# Fitting a minibinder to a helix and loop of an acyltransferase

The starting design is a 76-residue helical minibinder that rests against a helix and a neighbouring loop of an acyltransferase from Gammaproteobacteria. All structures and binding effects described here are computed, and none has been measured.

Target sequence: MGFEVRHIFYKKTLKACGDNLRIHHGAYIVYPDVSIGNRCTIEENSIISLCDIGDDVIVAANVSIMSGGNQHETDNLNVKFHDSNLPLKRVKLGRNIWIGTHSVIMADLADGCILGAGAVLTKDATEINAIYAGVPAKLIRKRGA

Starting binder sequence: NDAERLRELYRDMSPEVRRAVLIFMRHFGVNPADYGLNAADVDIDPEDPRFNFVAFQRALFSLPDDDFDFLLRLAQ

This is the structural model for those sequences.
């Protein structure tokens, strides 16, 4: 019941929203310029910034999908952080992904991947069907092996 | 009567929720004036860079499910 109303809302407001979205209470999408595929779940209190999400993605609770990690100037010491706003970077998540609770995503994650709970992904994870974990996240192993 | 129901709900809403309802109606092509609502303060397009999508969805999601479902039906 609660999922249906939120799903209808996002189907009408997002750039693209597939069928069977289950978005839990307390989770929200920061920008309407977001694409989400079919059969996705976004669990409680997760924050979804500028991104494209493929089909069959599970975003566990308390995940932050950021629009890159470079939102303020870091190397020009003559510019205060409040005085800089750098362009957002779109994050791209493939299909059939499981993102563990309390993780932070600042870069792309390939098809079939698991991101371990509490992980911080700072660089593109390009190995398909793999497990990434840690801070910063690193390839742990291929799935199925 | 849908107009009477909407006006009663709107009267009891906070300013933030009222703003979100008017933006919702405009976004989905429902004219608030047809329901007797004053939309003079609502000139913000959801595609405007100044539009705060987070505040918008928080306000709408704060409504009881029956009230939000009613709004969605008006937009159909």

The binder's helix 3 runs across the site. Its Phe53 lies between the target's helix and the loop spanning Tyr28 to Pro32, with Val54 on that loop. Binder Phe56, Gln57, Leu60 and Phe61 gather around target Phe9. From helix 4, Phe68 and Leu72 meet target Val5, while Phe28 of helix 2 leans on target Lys12.

Each round mutates the current lead, meaning the best design so far, and is judged against it. Mutations always refer to the binder.

## Helices 3 and 4 around target Phe9

Round 1 makes Arg58Ile + Phe61Tyr, and predicted affinity is lower. In the current lead, binder Arg58 only grazes target Tyr28, while Phe61 lies against target Arg6, Phe9 and Tyr10. The variant cannot be placed reliably. Tyrosine's added hydroxyl may be hard to accommodate there, but either mutation could be responsible.

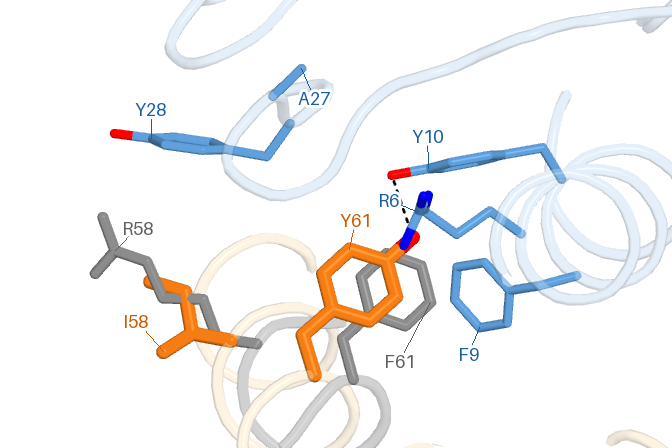
Arg58Ile + Phe61Tyr, with old side chains in gray, new ones in orange, and target Arg6, Phe9, Tyr10, Ala27 and Tyr28 in blue. In every panel, a dashed line is a polar contact in that particular model; the text goes by what most predictions agree on, which may be fewer bonds.

With Phe53Gln + Leu72Phe in round 2, predicted affinity is far lower, and no dependable binding arrangement emerges. Binder Phe53 ordinarily touches target Phe9, Tyr10, Thr13, Leu14 and Ile29 through Pro32, a largely nonpolar surface that a polar amide probably covers poorly. The larger ring at binder position 72 might also crowd target Val5 and Ile8.

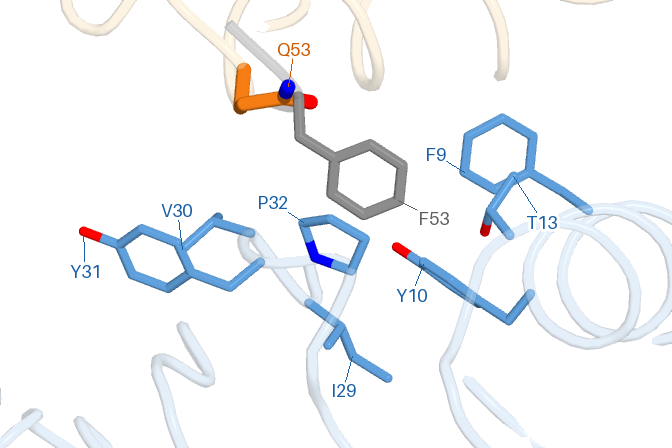
Phe53Gln among target Phe9, Tyr10, Thr13 and Ile29 through Pro32.

Round 3 tries Phe68Met, leaving predicted affinity about the same. The methionine keeps the contact with target Val5 but loses the one with Phe9, suggesting that an aromatic ring is dispensable here. The mutation is not kept.

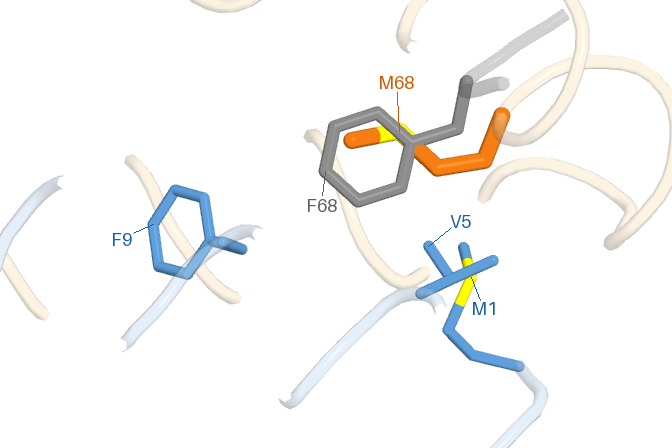
Phe68Met beside target Met1, Val5 and Phe9.

Phe61Met + Leu72Ile, in round 4, gives much lower predicted affinity. The pair removes the ring lying against target Arg6, Phe9 and Tyr10 and reshapes the side chain facing Val5 and Ile8. The new contacts are uncertain, but both replacements are nonpolar, so hydrophobicity alone seems insufficient.

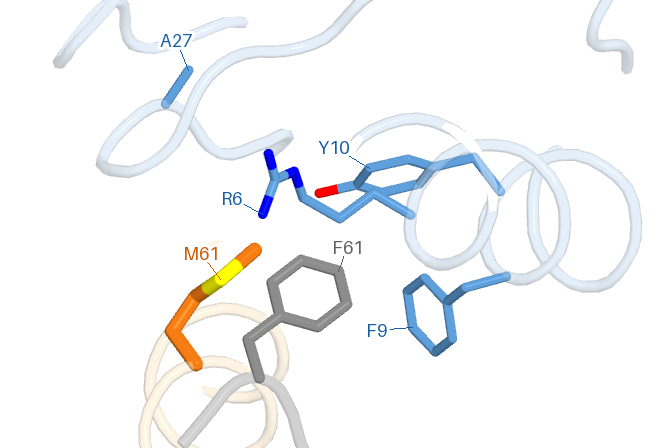
Phe61Met laid onto the earlier design's pose, with target Arg6, Phe9, Tyr10 and Ala27.

For Gln57Glu + Phe61Met in round 5, predicted affinity is lower, and the binder's placement is unclear. Binder Gln57 donates or accepts hydrogen bonds with target Tyr10 and the Ile29 backbone, whereas charged glutamate could only accept them. That may matter, or the missing Phe61 ring may explain the result.

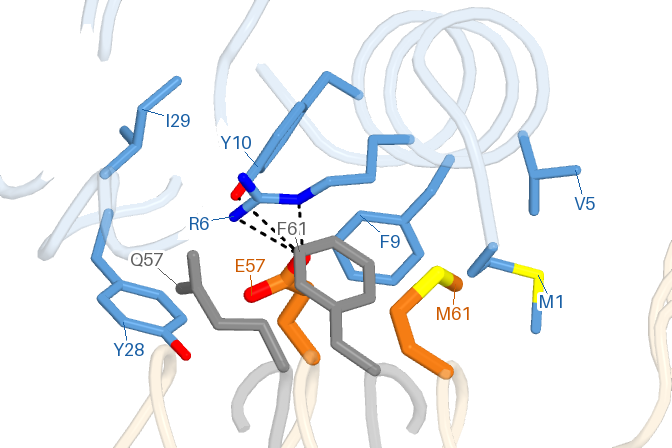
Gln57Glu + Phe61Met near target Arg6, Phe9, Tyr10, Tyr28 and Ile29.

Round 6 introduces Leu60Phe, and predicted affinity is lower. The leucine sits against target Phe9, while the variant yields no trustworthy complex. With several binder side chains already around Phe9, there may be no room for another rigid ring. The starting design remains the current lead.

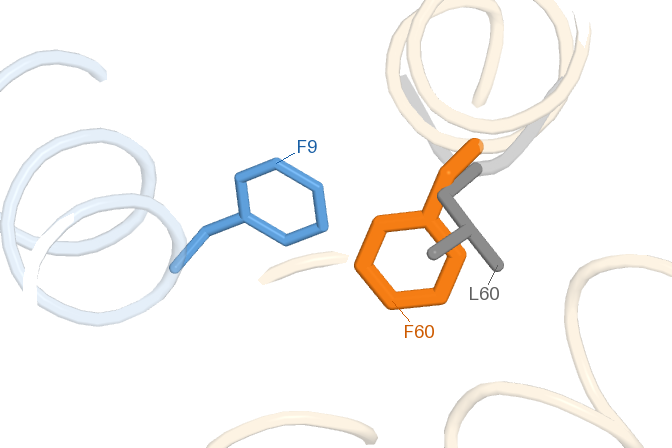
Leu60Phe next to target Phe9.

## The rim at target Lys12 and Thr13

Round 7 makes Pro46Ile, and predicted affinity is higher. The proline, in a binder loop, has no lasting contact with the target, but isoleucine reaches target Thr13. Extra nonpolar contact plausibly explains the gain, even though binder Phe53 loses touch with target Tyr10 and Ile29. This variant becomes the current lead.

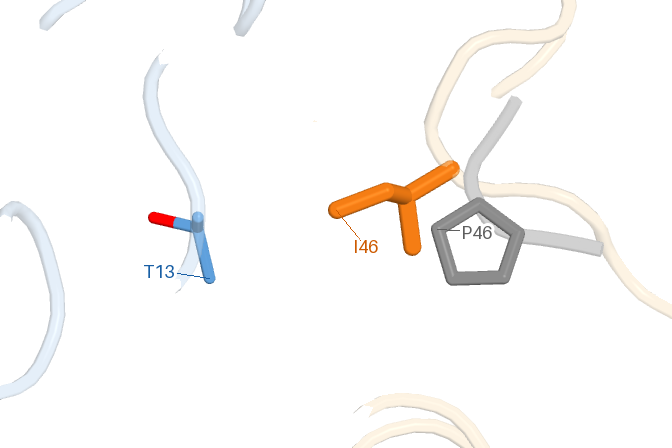
Pro46Ile next to target Thr13.

With Phe28Asn + Arg58Lys in round 8, predicted affinity is higher, and both mutations are carried forward. The two positions keep their respective target partners, Lys12 and Tyr28. Elsewhere, binder Phe24 settles onto target Phe9, Lys12 and Thr13, while binder Val54 leaves target Tyr28. A smaller residue at position 28 may let helix 2 approach more closely, though neither mutation is tested alone.

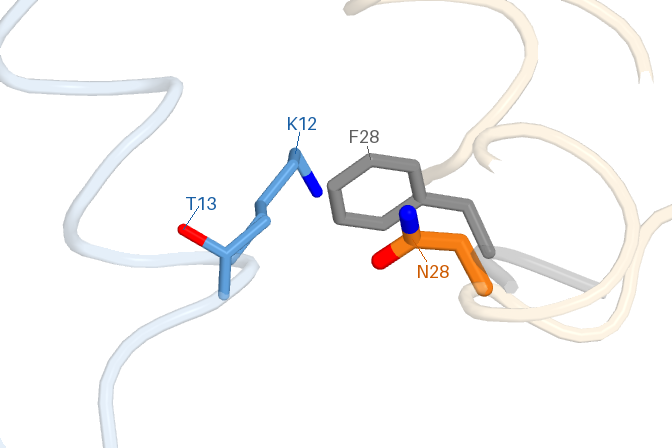
Phe28Asn beside target Lys12 and Thr13.

## Helix 3 between the target's helix and loop

Phe53Ser + Phe61Leu, in round 9, makes predicted affinity far lower, with no reliable fit to the target. Serine is probably too small and polar to bridge the target's helix and loop as Phe53 does. Leucine offers no flat ring to target Arg6, Phe9 and Tyr10. Their separate costs are unknown.

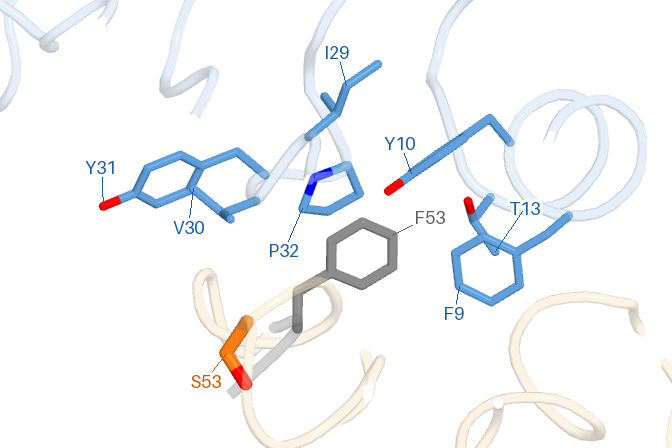
Phe53Ser among target Phe9, Tyr10, Thr13 and Ile29 through Pro32.

Round 10 tries Gln57Thr, and predicted affinity is higher. Threonine stays against target Phe9 and Tyr28 but gives up the Tyr10 contact and the hydrogen bonds to Tyr10 and Ile29. Binder Phe53 regains target Tyr10 while losing Ile29, and binder Val54 returns to target Tyr28. Interface hydrogen bonds must repay the cost of shedding water, so a compact residue that lets its neighbours settle may be worth more. Thr57 is retained.

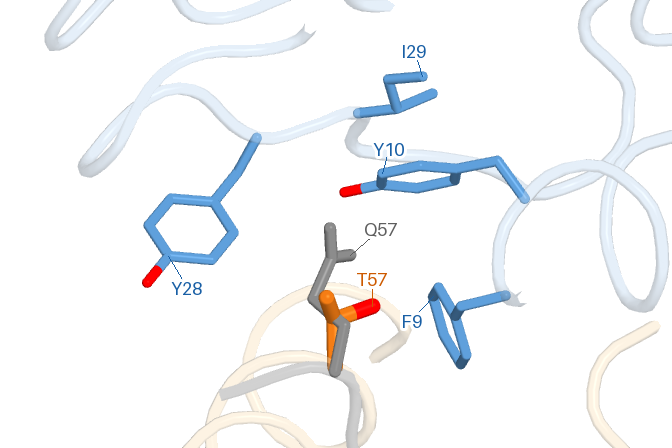
Gln57Thr with target Phe9, Tyr10, Tyr28 and Ile29.

## The target's N-terminal end

For Asp65Glu + Phe68Leu in round 11, predicted affinity is higher, and both join the current lead. Binder Asp65 hydrogen-bonds to the backbone of target Met1, whereas the longer glutamate bonds to that of Gly2 and lies along Met1 and Val5. Binder Leu68 keeps target Met1 and Val5 but releases Phe9, which binder Leu72 now touches. Contacts from binder Asn28 to target Lys12 and binder Phe61 to target Met1 fade. Helix 4 may sit more snugly, through either mutation or both.

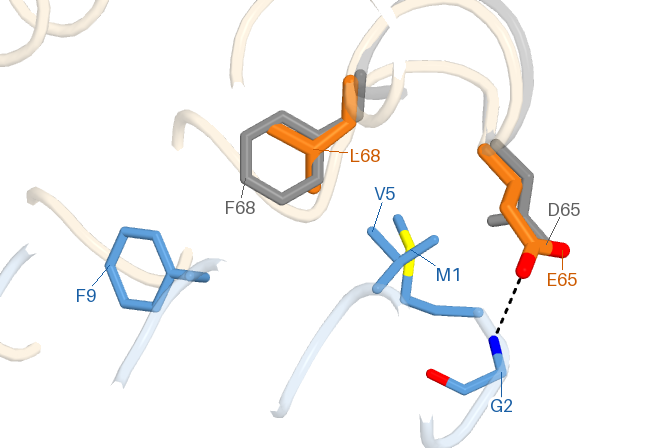
Asp65Glu + Phe68Leu with target Met1, Gly2, Val5 and Phe9.

Round 12 introduces Ile46Arg + Phe61Gly, and predicted affinity is much lower. Arginine trades the isoleucine's packing against target Thr13 and Pro32 for a hydrogen bond to the Lys12 backbone. With the Phe61 ring gone, the Gly61 backbone bonds to target Arg6, His25 and Gly26. The binder shifts, and its Phe24 leaves target Lys12 and Thr13. The new hydrogen bonds apparently cannot make up for the lost packing.

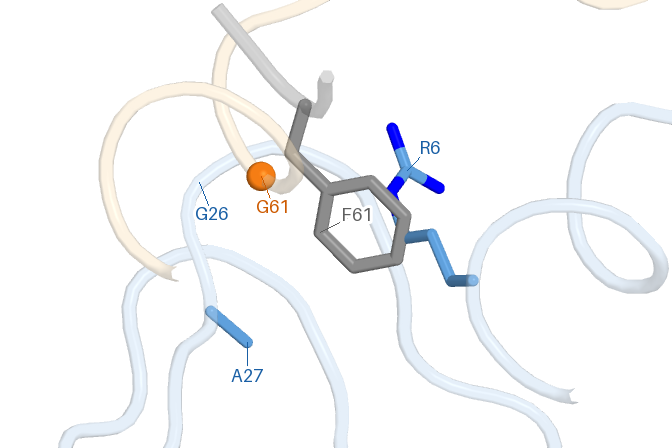
Phe61Gly with target Arg6, Gly26 and Ala27, the old binder laid onto the new pose.

## The central patch and its edges

Leu60Met, in round 13, leaves predicted affinity essentially unchanged. Methionine meets target Phe9 as leucine does, while binder Phe53 exchanges target Phe9 for Ile29. A flexible chain seems to fit where the ring of round 6 may not. The current lead keeps Leu60.

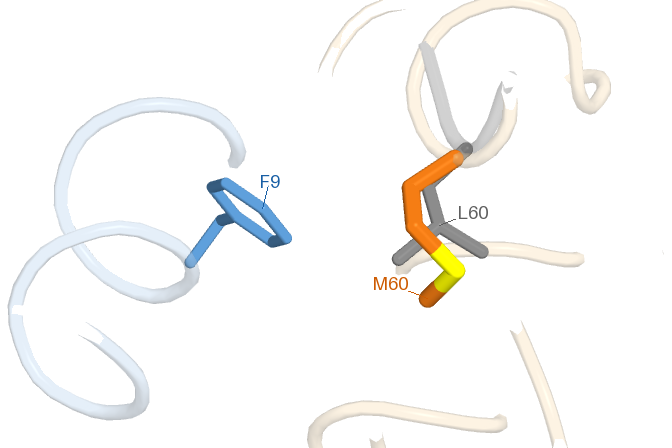
Leu60Met next to target Phe9.

After Val21Ile + Asn28Ile in round 14, predicted affinity is about level, so neither is adopted. Binder position 21 makes no persistent target contact with either side chain. Ile28 rests on target Lys12, which asparagine only brushes, and the backbone of binder Leu72 gains a hydrogen bond to that lysine. These added contacts bring no evident benefit.

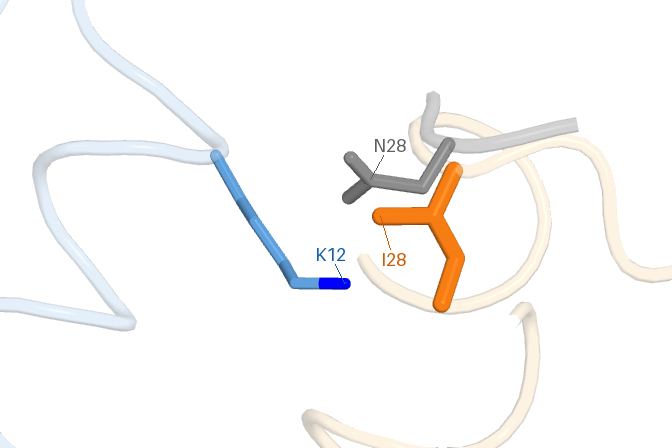
Asn28Ile next to target Lys12.

Round 15 makes Phe53Glu + Val54Glu, and predicted affinity is far lower. The original side chains cover the patch between the target's helix and loop, with Val54 on target Tyr28 and Val30. The variant has no convincing bound position, probably because burying adjacent negative charges on this surface is costly.

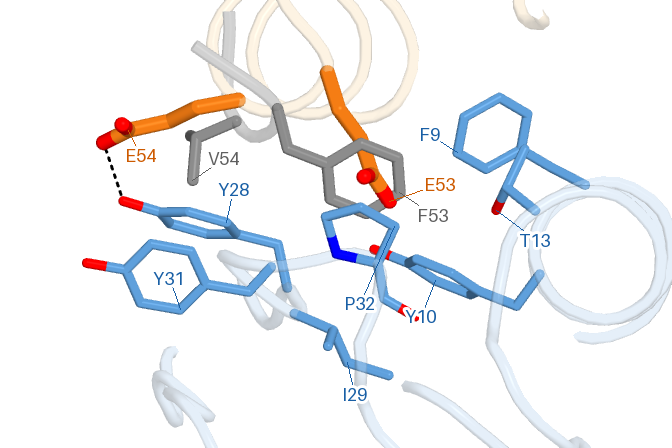
Phe53Glu + Val54Glu near target Phe9, Tyr10, Thr13, Tyr28, Ile29, Tyr31 and Pro32.

With Asn28Gln + Leu63Ile in round 16, predicted affinity hardly moves, and the current lead stands. Glutamine reaches the backbone of target Lys12 with a hydrogen bond, and binder position 63 only skims target Met1 before and after. At this edge, water may offer an equally good bond.

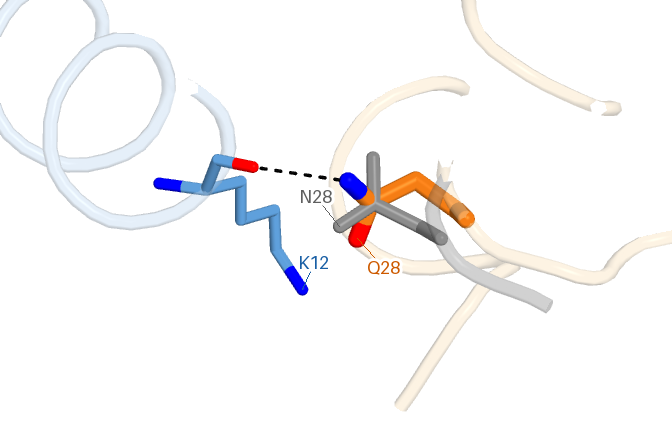
Asn28Gln next to target Lys12.

## The whole interface

The best design is the one from round 11, carrying Phe28Asn + Pro46Ile + Gln57Thr + Arg58Lys + Asp65Glu + Phe68Leu. Its predicted affinity is far higher than the starting design's, and its interface is modelled with confidence.

Final binder sequence: NDAERLRELYRDMSPEVRRAVLIFMRHNGVNPADYGLNAADVDIDIEDPRFNFVAFTKALFSLPEDDLDFLLRLAQ

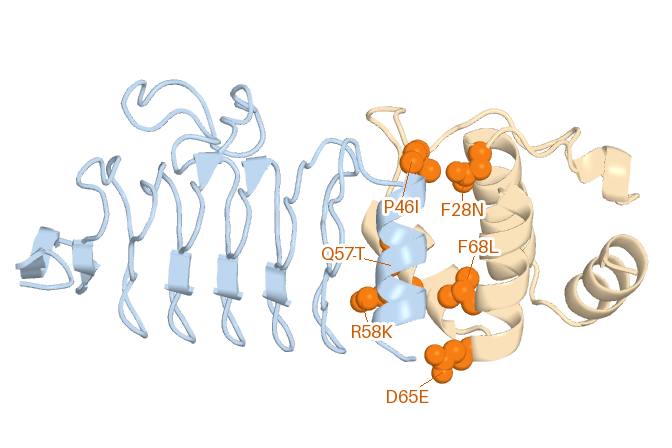
The final complex, with the target in pale blue, the binder in pale orange and side chains that differ from the start as orange spheres.

The predictions favor a binder that covers target Phe9, Tyr10 and the adjoining loop with well-fitted nonpolar side chains. Binder Phe53 and Phe61 appear to carry this interface: every variant replacing either has lower predicted affinity, although each includes a second mutation. Around them, the favored binder has Val54, Phe56, a compact threonine at 57, and leucine or methionine at 60.

At the edges, the predictions favor binder Ile46 against target Thr13 and Pro32, and the pairing of binder Glu65 and Leu68 against target Met1 and Val5. The final model also places binder Phe24 and Leu72 on the target's helix, and binder Arg73 in a salt bridge with target Glu4. Binder position 28 appears permissive, accepting asparagine, isoleucine or glutamine.

The changes to avoid, on these predictions, are polar or charged residues in the patch under binder positions 53 and 54, a ring at 60, and trading central packing for extra hydrogen bonds.